Target, a Tat pathway signal sequence domain protein: MTGTGPVEPGEGTRARDAADAPRPPARPRGRLARRYADHRRAVLATAAILAVLAGSGYLYASRPRQPAPPPPPYPVHAVDLVYLDAVPGPGGADPGALSFAVRLSVRSGPPVTVTRLDQPYEGLSITSSPAAPFQTKSHSARKIIVTLRVTECEKAPRNLGFPFLDVTLRNTRAIQAHSFILGSDYAQDLSEALRIACSNESR

Starting design, an 84-residue minibinder: SLSELKKIKDKFKRVNKDSYEYEGFKLGDGSYALAFKSSKLTEEEARENFLYTLEQLGIKNAEIEEVTAKEEGDMKVFLIQFNL

Modelled complex:
Amino acid sequence: MTGTGPVEPGEGTRARDAADAPRPPARPRGRLARRYADHRRAVLATAAILAVLAGSGYLYASRPRQPAPPPPPYPVHAVDLVYLDAVPGPGGADPGALSFAVRLSVRSGPPVTVTRLDQPYEGLSITSSPAAPFQTKSHSARKIIVTLRVTECEKAPRNLGFPFLDVTLRNTRAIQAHSFILGSDYAQDLSEALRIACSNESR
Amino acid sequence: SLSELKKIKDKFKRVNKDSYEYEGFKLGDGSYALAFKSSKLTEEEARENFLYTLEQLGIKNAEIEEVTAKEEGDMKVFLIQFNL
């Protein structure tokens, strides 16, 4: 809007032409002047109301729809599996059994069930405590003891560059197999344990 | 077959640059895995290189089940699990 506004240039535009000569008493015609003022106010009020209604309708129509709750995460994205340490001397001192502690965490989403736990190397069998299947609650962690048993030293590896666990995970979203690489500390501990367990045996 | 795994590993090593220390596995469920190390590759690059390797070998019935990587210091350990 121009700062001076579109105010009629009063005195200058009167122009004194003959059209202005028979001017009625301007101020005593308050009824007519009030009607113009009321009409203008009514027009502006109506326009403002229509603008508010149109603006409100537009905002309502373009409001972000409240999204459906996101689906739960796939179990492989919700779970972490971390190597902790070798478990010293399990009860019964079975020289063919090698035990390791790992921690399974469900970081997000619904509870996750481990339905199968396995490992890739020949000459070794695997069990866990708790035995599969077992569940871990949402936002919780579980310590798992993984026990590998040497079944054939000739087939068992001596140098484990890439020890991993092959795990099947289930939650309300899906069933997924995933291979968890446990890292070099597990590789070293398992390799040393295998060397000791299979000492004096030929390959 | 282990013979096919070896062919895949040997070709993949040439395609999958900036990587080293390859080991192949036959898993208990009959699938295969191929592990290696790299400090520069992404999982998507490794997947693309592996698919290219299969194409170059004319292997059409292979399917990747998963590609994973774990950071170990300044490098990553990769694992590609697949069926033949």
């Amino acid at each position: 809007m121009t700062g001076t506004g579109p105010v009629e240039p009063g005195e200058g535009t009167r122009a004194r032409d003959a059209a202005d000569a028979p001017r009625p008493p301007a101020r005593p015609r308050g009824r007519l002047a009030r009607r113009y003022a009321d009409h203008r106010r009514a027009v502006l009020a109506t326009a403002a109301i229509l603008a508010v209604l149109a603006g409100s309708g537009y905002l309502y129509a373009s409001r972000p729809r409240q999204p459906a709750p996101p689906p739960p995460p796939y179990p492989v994205h919700a779970v972490d599996l971390v190597y902790l340490d070798a478990v010293p001397g399990p009860g019964g001192a079975d020289p063919g059994a090698l035990s390791f502690a790992v921690r399974l965490s469900v970081r997000s989403g619904p509870p996750v069930t481990v339905t199968r736990l396995d490992q890739p190397y020949e000459g070794l069998s695997i069990t866990s405590s708790p035995a599969a299947p077992f569940q871990t609650k949402s936002h919780s962690a579980r310590k798992i003891i993984v026990t590998l048993r040497v079944t054939e030293c000739e087939k068992a590896p001596r140098n484990l560059g890439f020890p991993f666990l092959d795990v099947t995970l289930r939650n309300t979203r899906a069933i997924q197999a995933h291979s968890f690489i446990l890292g070099s500390d597990y590789a070293q501990d398992l390799s040393e344990a295998l060397r000791i367990a299979c000492s004096n045996e030929s390959r | 077959s282990l013979s096919e795994l070896k062919k895949i590993k040997d070709k993949f090593k040439r395609v999958n640059k900036d990587s080293y220390e390859y080991e192949g596995f036959k898993l208990g469920d009959g699938s295969y895995a191929l592990a290696f190390k790299s400090s520069k590759l992404t999982e998507e690059e490794a997947r693309e290189n592996f698919l290219y390797t299969l194409e170059q070998l004319g292997i059409k019935n292979a399917e990747i089940e998963e590609v994973t990587a774990k950071e170990e210091g300044d490098m990553k350990v990769f694992l590609i699990q697949f069926n033949l």

The site on the target centered on a hydrophobic patch formed by P120, Y121, F162, F164 and I181. Around it lay acidic residues, loop backbone and a strand carrying H178 and S179. The binder faced this surface with side chains from four strands. All structures and binding effects described here were computed, not measured.

The first design carried L79E, on the binder's fourth strand, and it ranked lower than the start. Leucine had rested against the target's F164 and I181, whereas the glutamate version could not be placed reliably. Burying a charge between two hydrophobic side chains was probably too costly. The start remained the working design.

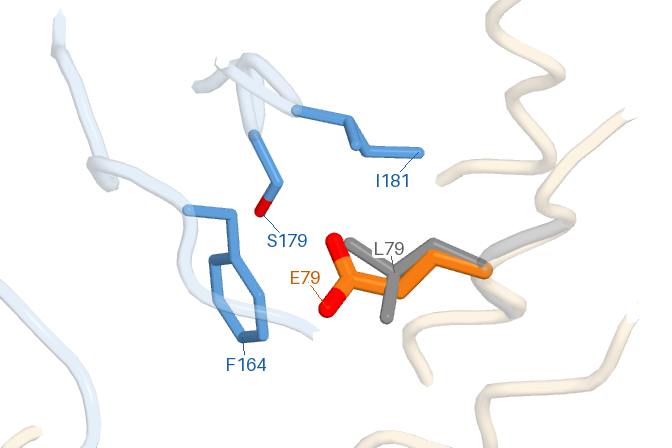
L79E is overlaid on the earlier pose near target F164, S179 and I181, with the old side chain gray, the new one orange and target residues blue. Dashes in these pictures mark polar contacts in a single prediction; the discussion ignores those that don't recur across predictions.

F25L/E72M was computed to be unfavorable. On the binder's first strand, F25 had touched the target's P120, Y121, F162 and F164, while E72 on the third strand had hydrogen-bonded to target S184. The pair removed both an aromatic ring and a polar group, and no dependable pose emerged. Either replacement could have been responsible, and neither was kept.

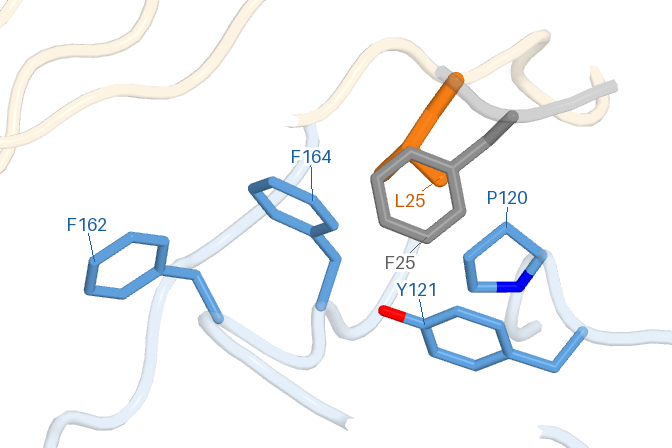
F25L is shown beside target P120, Y121, F162 and F164.

G28K, in a binder loop, brought a large predicted gain. Glycine had made no lasting contact. Lysine formed a salt bridge with target D118, hydrogen-bonded to the backbone of Q119 and lay along P120, Y121 and E122, while its own backbone bonded to that of P120. A long, positively charged side chain seemed well suited to this acidic stretch of the target. G28K entered the working design.

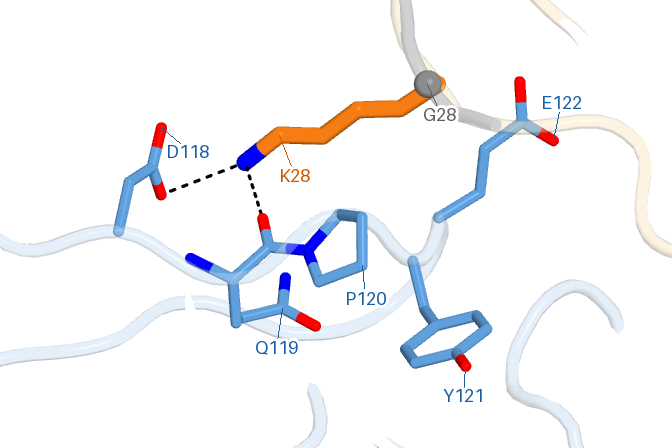
G28K is shown with target D118 through E122, the old binder overlaid on the new pose.

Q81K, on the fourth strand, ranked far higher than the G28K design. Glutamine had offered a hydrogen bond to target S179. Lysine kept that bond, leaned against target F164 and formed a salt bridge with D166. Its hydrocarbon stem could cover the ring while its charged tip met the acid, which likely explained the improvement. The working design now carried G28K/Q81K.

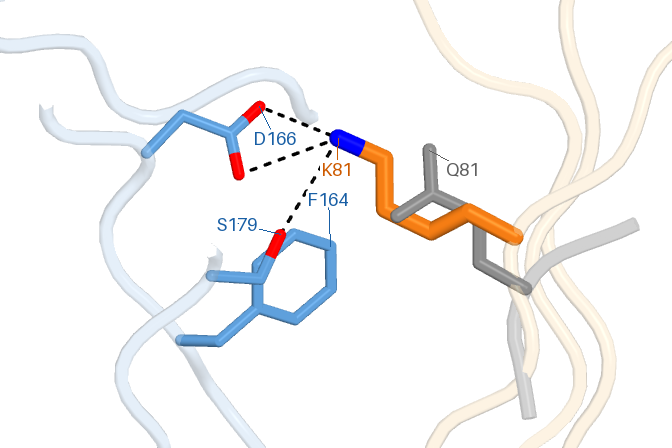
Q81K is shown among target F164, D166 and S179.

L27F, on the first strand, was predicted to be severely damaging. Phenylalanine touched the same target residues as leucine, namely P120, Y121 and F164, but the binder's neighboring K28 lost its contact with Y121 and a hydrogen bond to the backbone of target L124. The larger, stiffer ring may have fitted the space poorly. Leucine stayed.

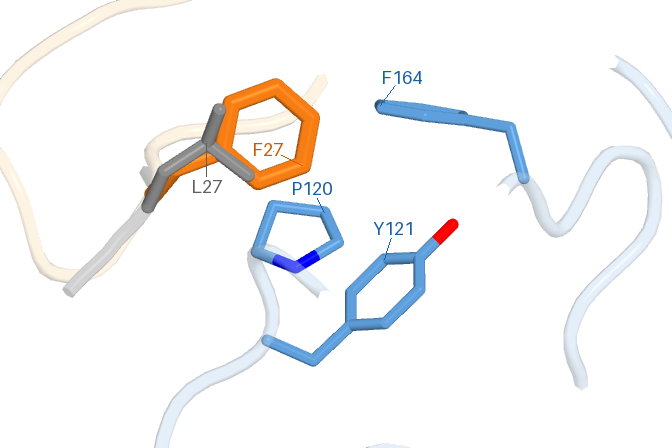
L27F is shown against target P120, Y121 and F164.

With L79F, the modelled interaction got much weaker. The ring retained leucine's contacts with target F164 and I181 and also reached S179. Across the interface, however, binder F25 lost target L160 and binder L27 lost target Y121. Extra bulk may have shifted how the binder sat, suggesting that position 79 needed a suitable shape as well as hydrophobicity. The replacement was dropped.

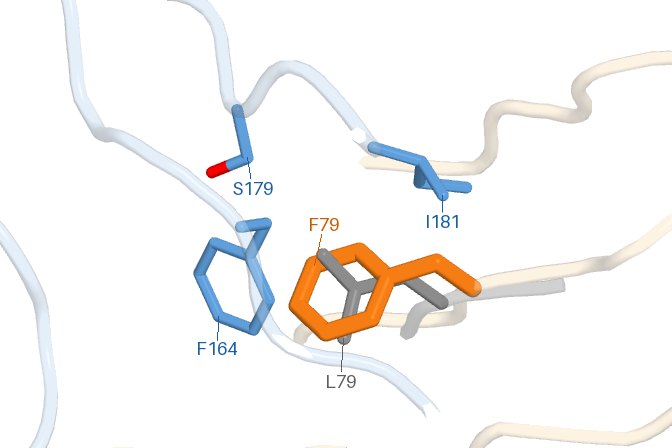
L79F is shown near target F164, S179 and I181.

K70H, on the third strand, was predicted to be tolerated, with no clear change in rank. Lysine had lain against target I181 and L182. Histidine kept the I181 contact and hydrogen-bonded to that residue's backbone, but no longer reached L182. The exchange appeared roughly even, and the working design retained lysine.

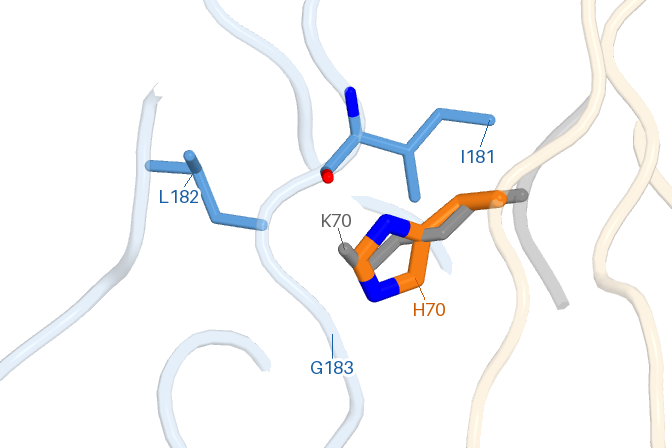
K70H is shown alongside target I181, L182 and G183.

A35Y, on the second strand, ranked about level with the working design. Alanine had simply touched target F162. Tyrosine added contact with target F164 and hydrogen bonds to Y121 and the F162 backbone. Meanwhile, binder E23 lost F162 and binder L27 lost F164, so the new contacts may only have offset those displaced. Alanine remained.

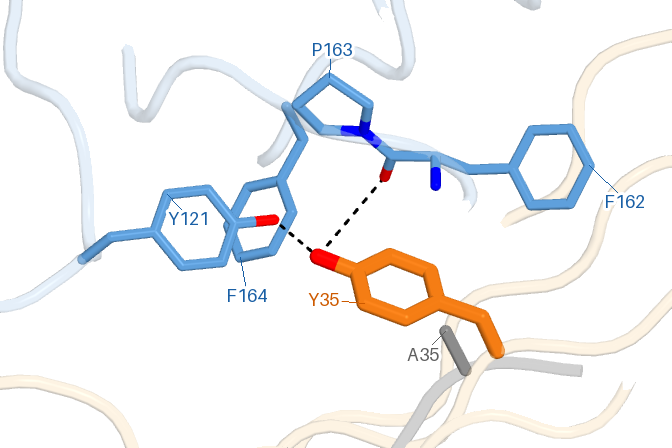
A35Y is shown with target Y121, F162, P163 and F164.

L79T/K81F produced a large predicted loss. The complex was too uncertain for its contacts to be read, but the chemistry suggested two problems. Threonine offered less hydrophobic surface than leucine to target F164 and I181, and phenylalanine could not reproduce lysine's salt bridge with target D166. Their separate effects were unresolved, and both were discarded.

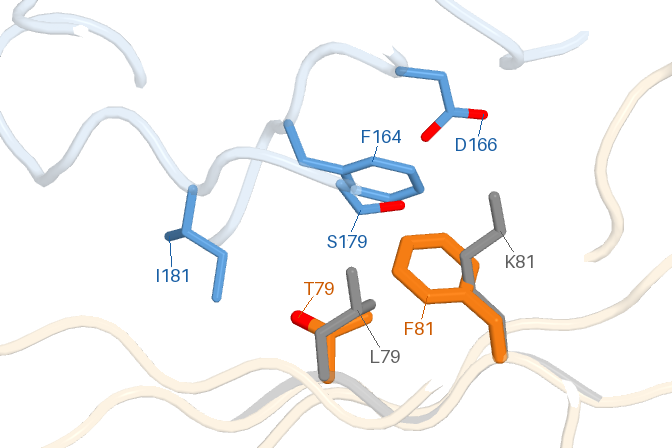
L79T/K81F is overlaid on the earlier pose near target F164, D166, S179 and I181.

E23D, on the first strand, was computed to be neutral. Glutamate had touched target F162 and hydrogen-bonded to the backbone of G161. The shorter aspartate kept only the F162 contact, which suggested that the hydrogen bond contributed little. The working design was unchanged.

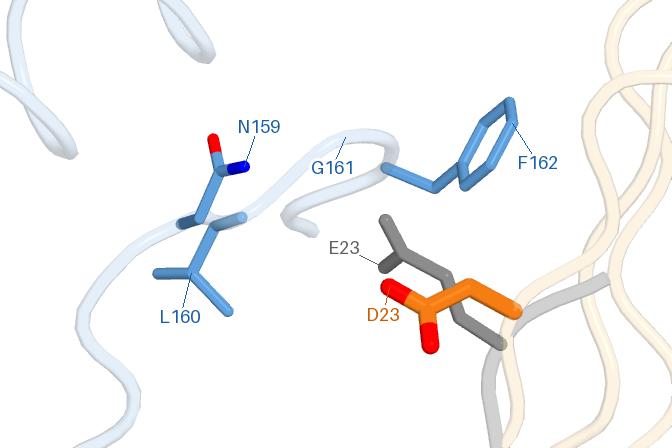
E23D is shown beside the target loop from N159 to F162.

E21L/F25R was predicted to be advantageous. Binder position 21, in a loop, only grazed target F162 as either glutamate or leucine. At position 25, arginine preserved the contacts that phenylalanine had been making with target Y121 and L160 and added a hydrogen bond to the backbone of N159. That bond offered a possible explanation, although neither replacement was tested alone. Both joined the working design. Binder K28 lost its bond to target L124 here too, as it had in the neutral designs, so that bond was unlikely to explain the earlier losses.

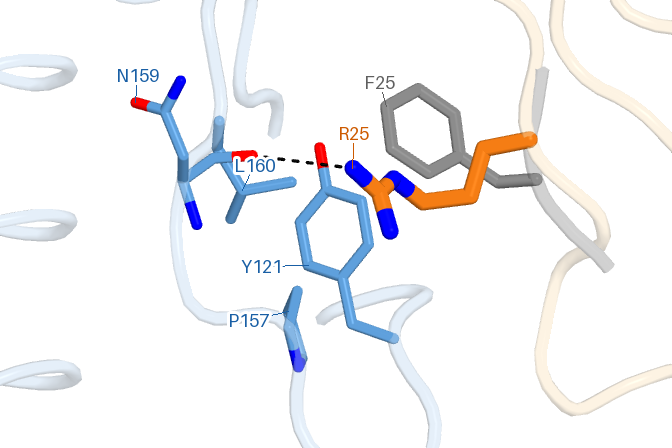
F25R is shown near target Y121, P157, N159 and L160.

K81A ranked far lower than this updated design. Alanine removed the side chain that had bridged target F164, D166 and S179, and the binder no longer had a well-defined position. Together with Q81K, this single replacement pointed to lysine's reach and charge as major supports of the predicted interface. Lysine was retained.

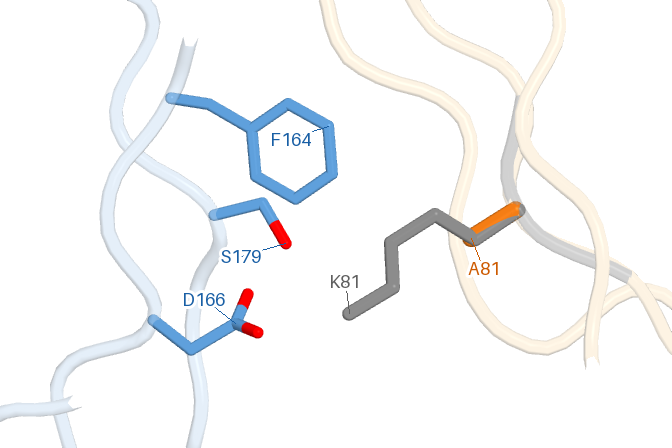
K81A is overlaid on the earlier pose beside target F164, D166 and S179.

L27Y/T68L was computed to be strongly unfavorable. Tyrosine met the same target residues as leucine, P120, Y121 and F164. On the third strand, L68 settled against target S179 and I181, which threonine had only brushed. However, binder A33 lost target F164, and binder E66 lost its packing against target H178 and its bond to the S179 backbone. Either larger side chain could have disturbed its neighbors, and the pair was set aside.

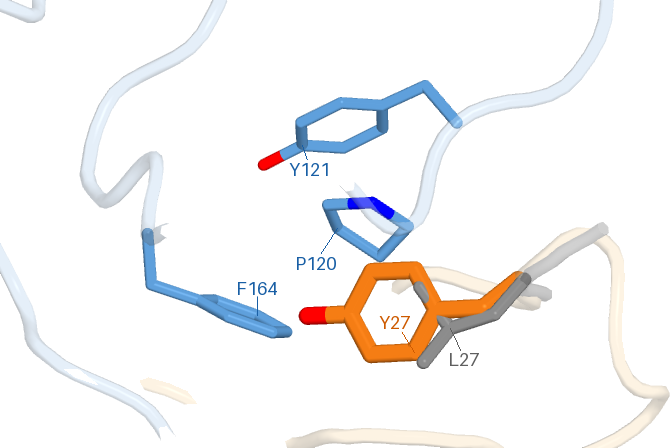
L27Y is shown among target P120, Y121 and F164.

L27F, now made in the design containing E21L/F25R, gave a predicted loss. The ring again reached target P120, Y121 and F164, while binder A33 lost F164, just as it had in the tyrosine design. Every design with an aromatic residue at position 27 had ranked lower, consistent with a space better shaped for leucine, which stayed.

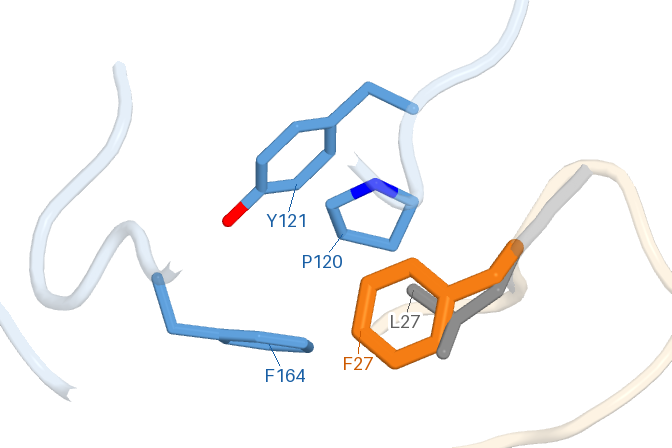
L27F is shown next to target P120, Y121 and F164.

A35S left the modelled interaction about as strong as before. Serine touched target F162 as alanine had, and the other contacts held. With both serine and tyrosine tolerated, this position appeared permissive, though neither displaced alanine from the working design.

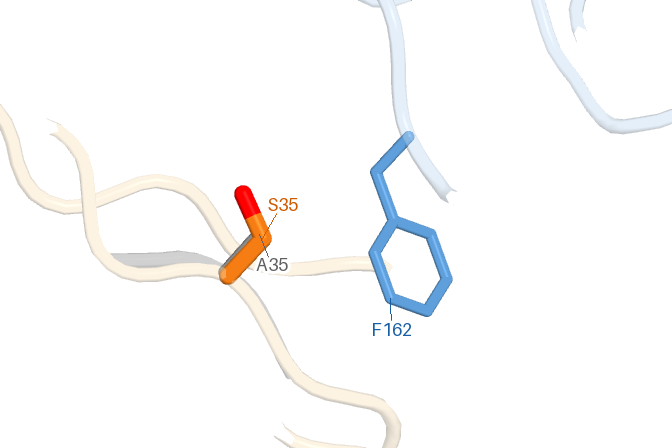
A35S is shown against target F162.

E23D/T68R was predicted to be highly damaging. Aspartate kept the hydrogen bond to the backbone of target G161 but rested on G161 instead of F162. Arginine packed against and hydrogen-bonded to target H178, while binder E66 lost those same interactions and its packing against S179. Because E23D alone had been neutral, arginine displacing E66 was the likelier cause, although that earlier test preceded E21L/F25R. Neither replacement was carried forward.

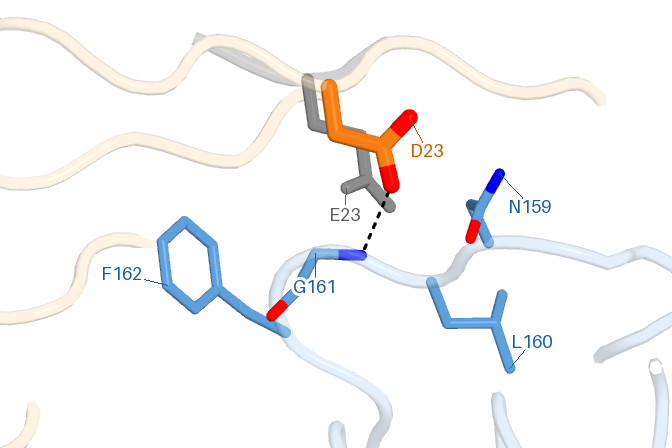
E23D is shown with target N159, L160, G161 and F162.

K70R ranked about the same as the working design. Arginine maintained lysine's contacts with target I181 and L182 and added hydrogen bonds to the backbones of the target's L81 and I181. As with histidine, extra bonding here brought no clear predicted benefit, perhaps because it merely replaced bonds to water. Lysine stayed.

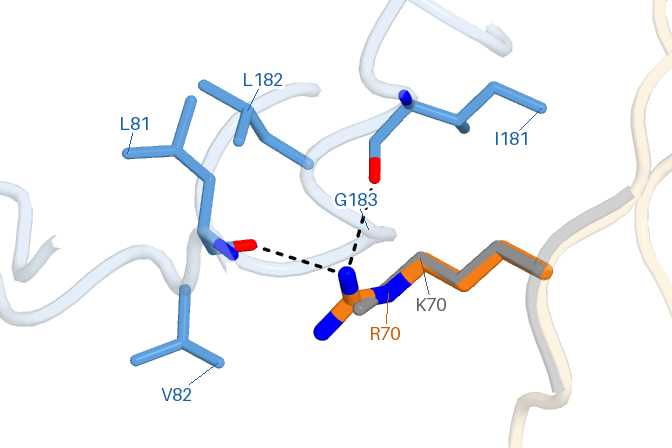
K70R is shown near target L81, V82, I181, L182 and G183.

The best design overall carried E21L/F25R/G28K/Q81K. It ranked far higher than the start, and its interface was predicted with confidence.

Final sequence: SLSELKKIKDKFKRVNKDSYLYEGRKLKDGSYALAFKSSKLTEEEARENFLYTLEQLGIKNAEIEEVTAKEEGDMKVFLIKFNL

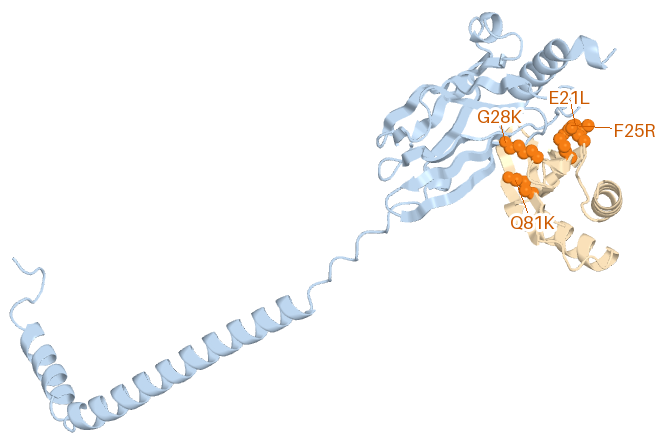
The final complex is shown with the target pale blue, the binder pale orange and the side chains that differ from the start as orange spheres.

For this target, the predictions favored a closely fitted hydrophobic center flanked by long, positively charged side chains. The clearest gains came from binder K28, which paired with target D118 and followed the adjoining loop, and binder K81, which crossed target F164 to reach D166. Between them, leucine was preferred at binder position 27, against target P120, Y121 and F164, and at position 79, against target F164 and I181. Arginine at binder position 25, reaching the backbone of target N159, was favored in combination with leucine at 21.

Binder positions 23, 35 and 70 tolerated the single replacements tried, even when those changed the hydrogen bonding. The predictions argued against aromatic rings at 27 or 79, an acid at 79 and removal of the lysine at 81. More tentatively, since the evidence came from paired replacements, they favored keeping position 68 small enough to leave binder E66 against the target's H178 and S179.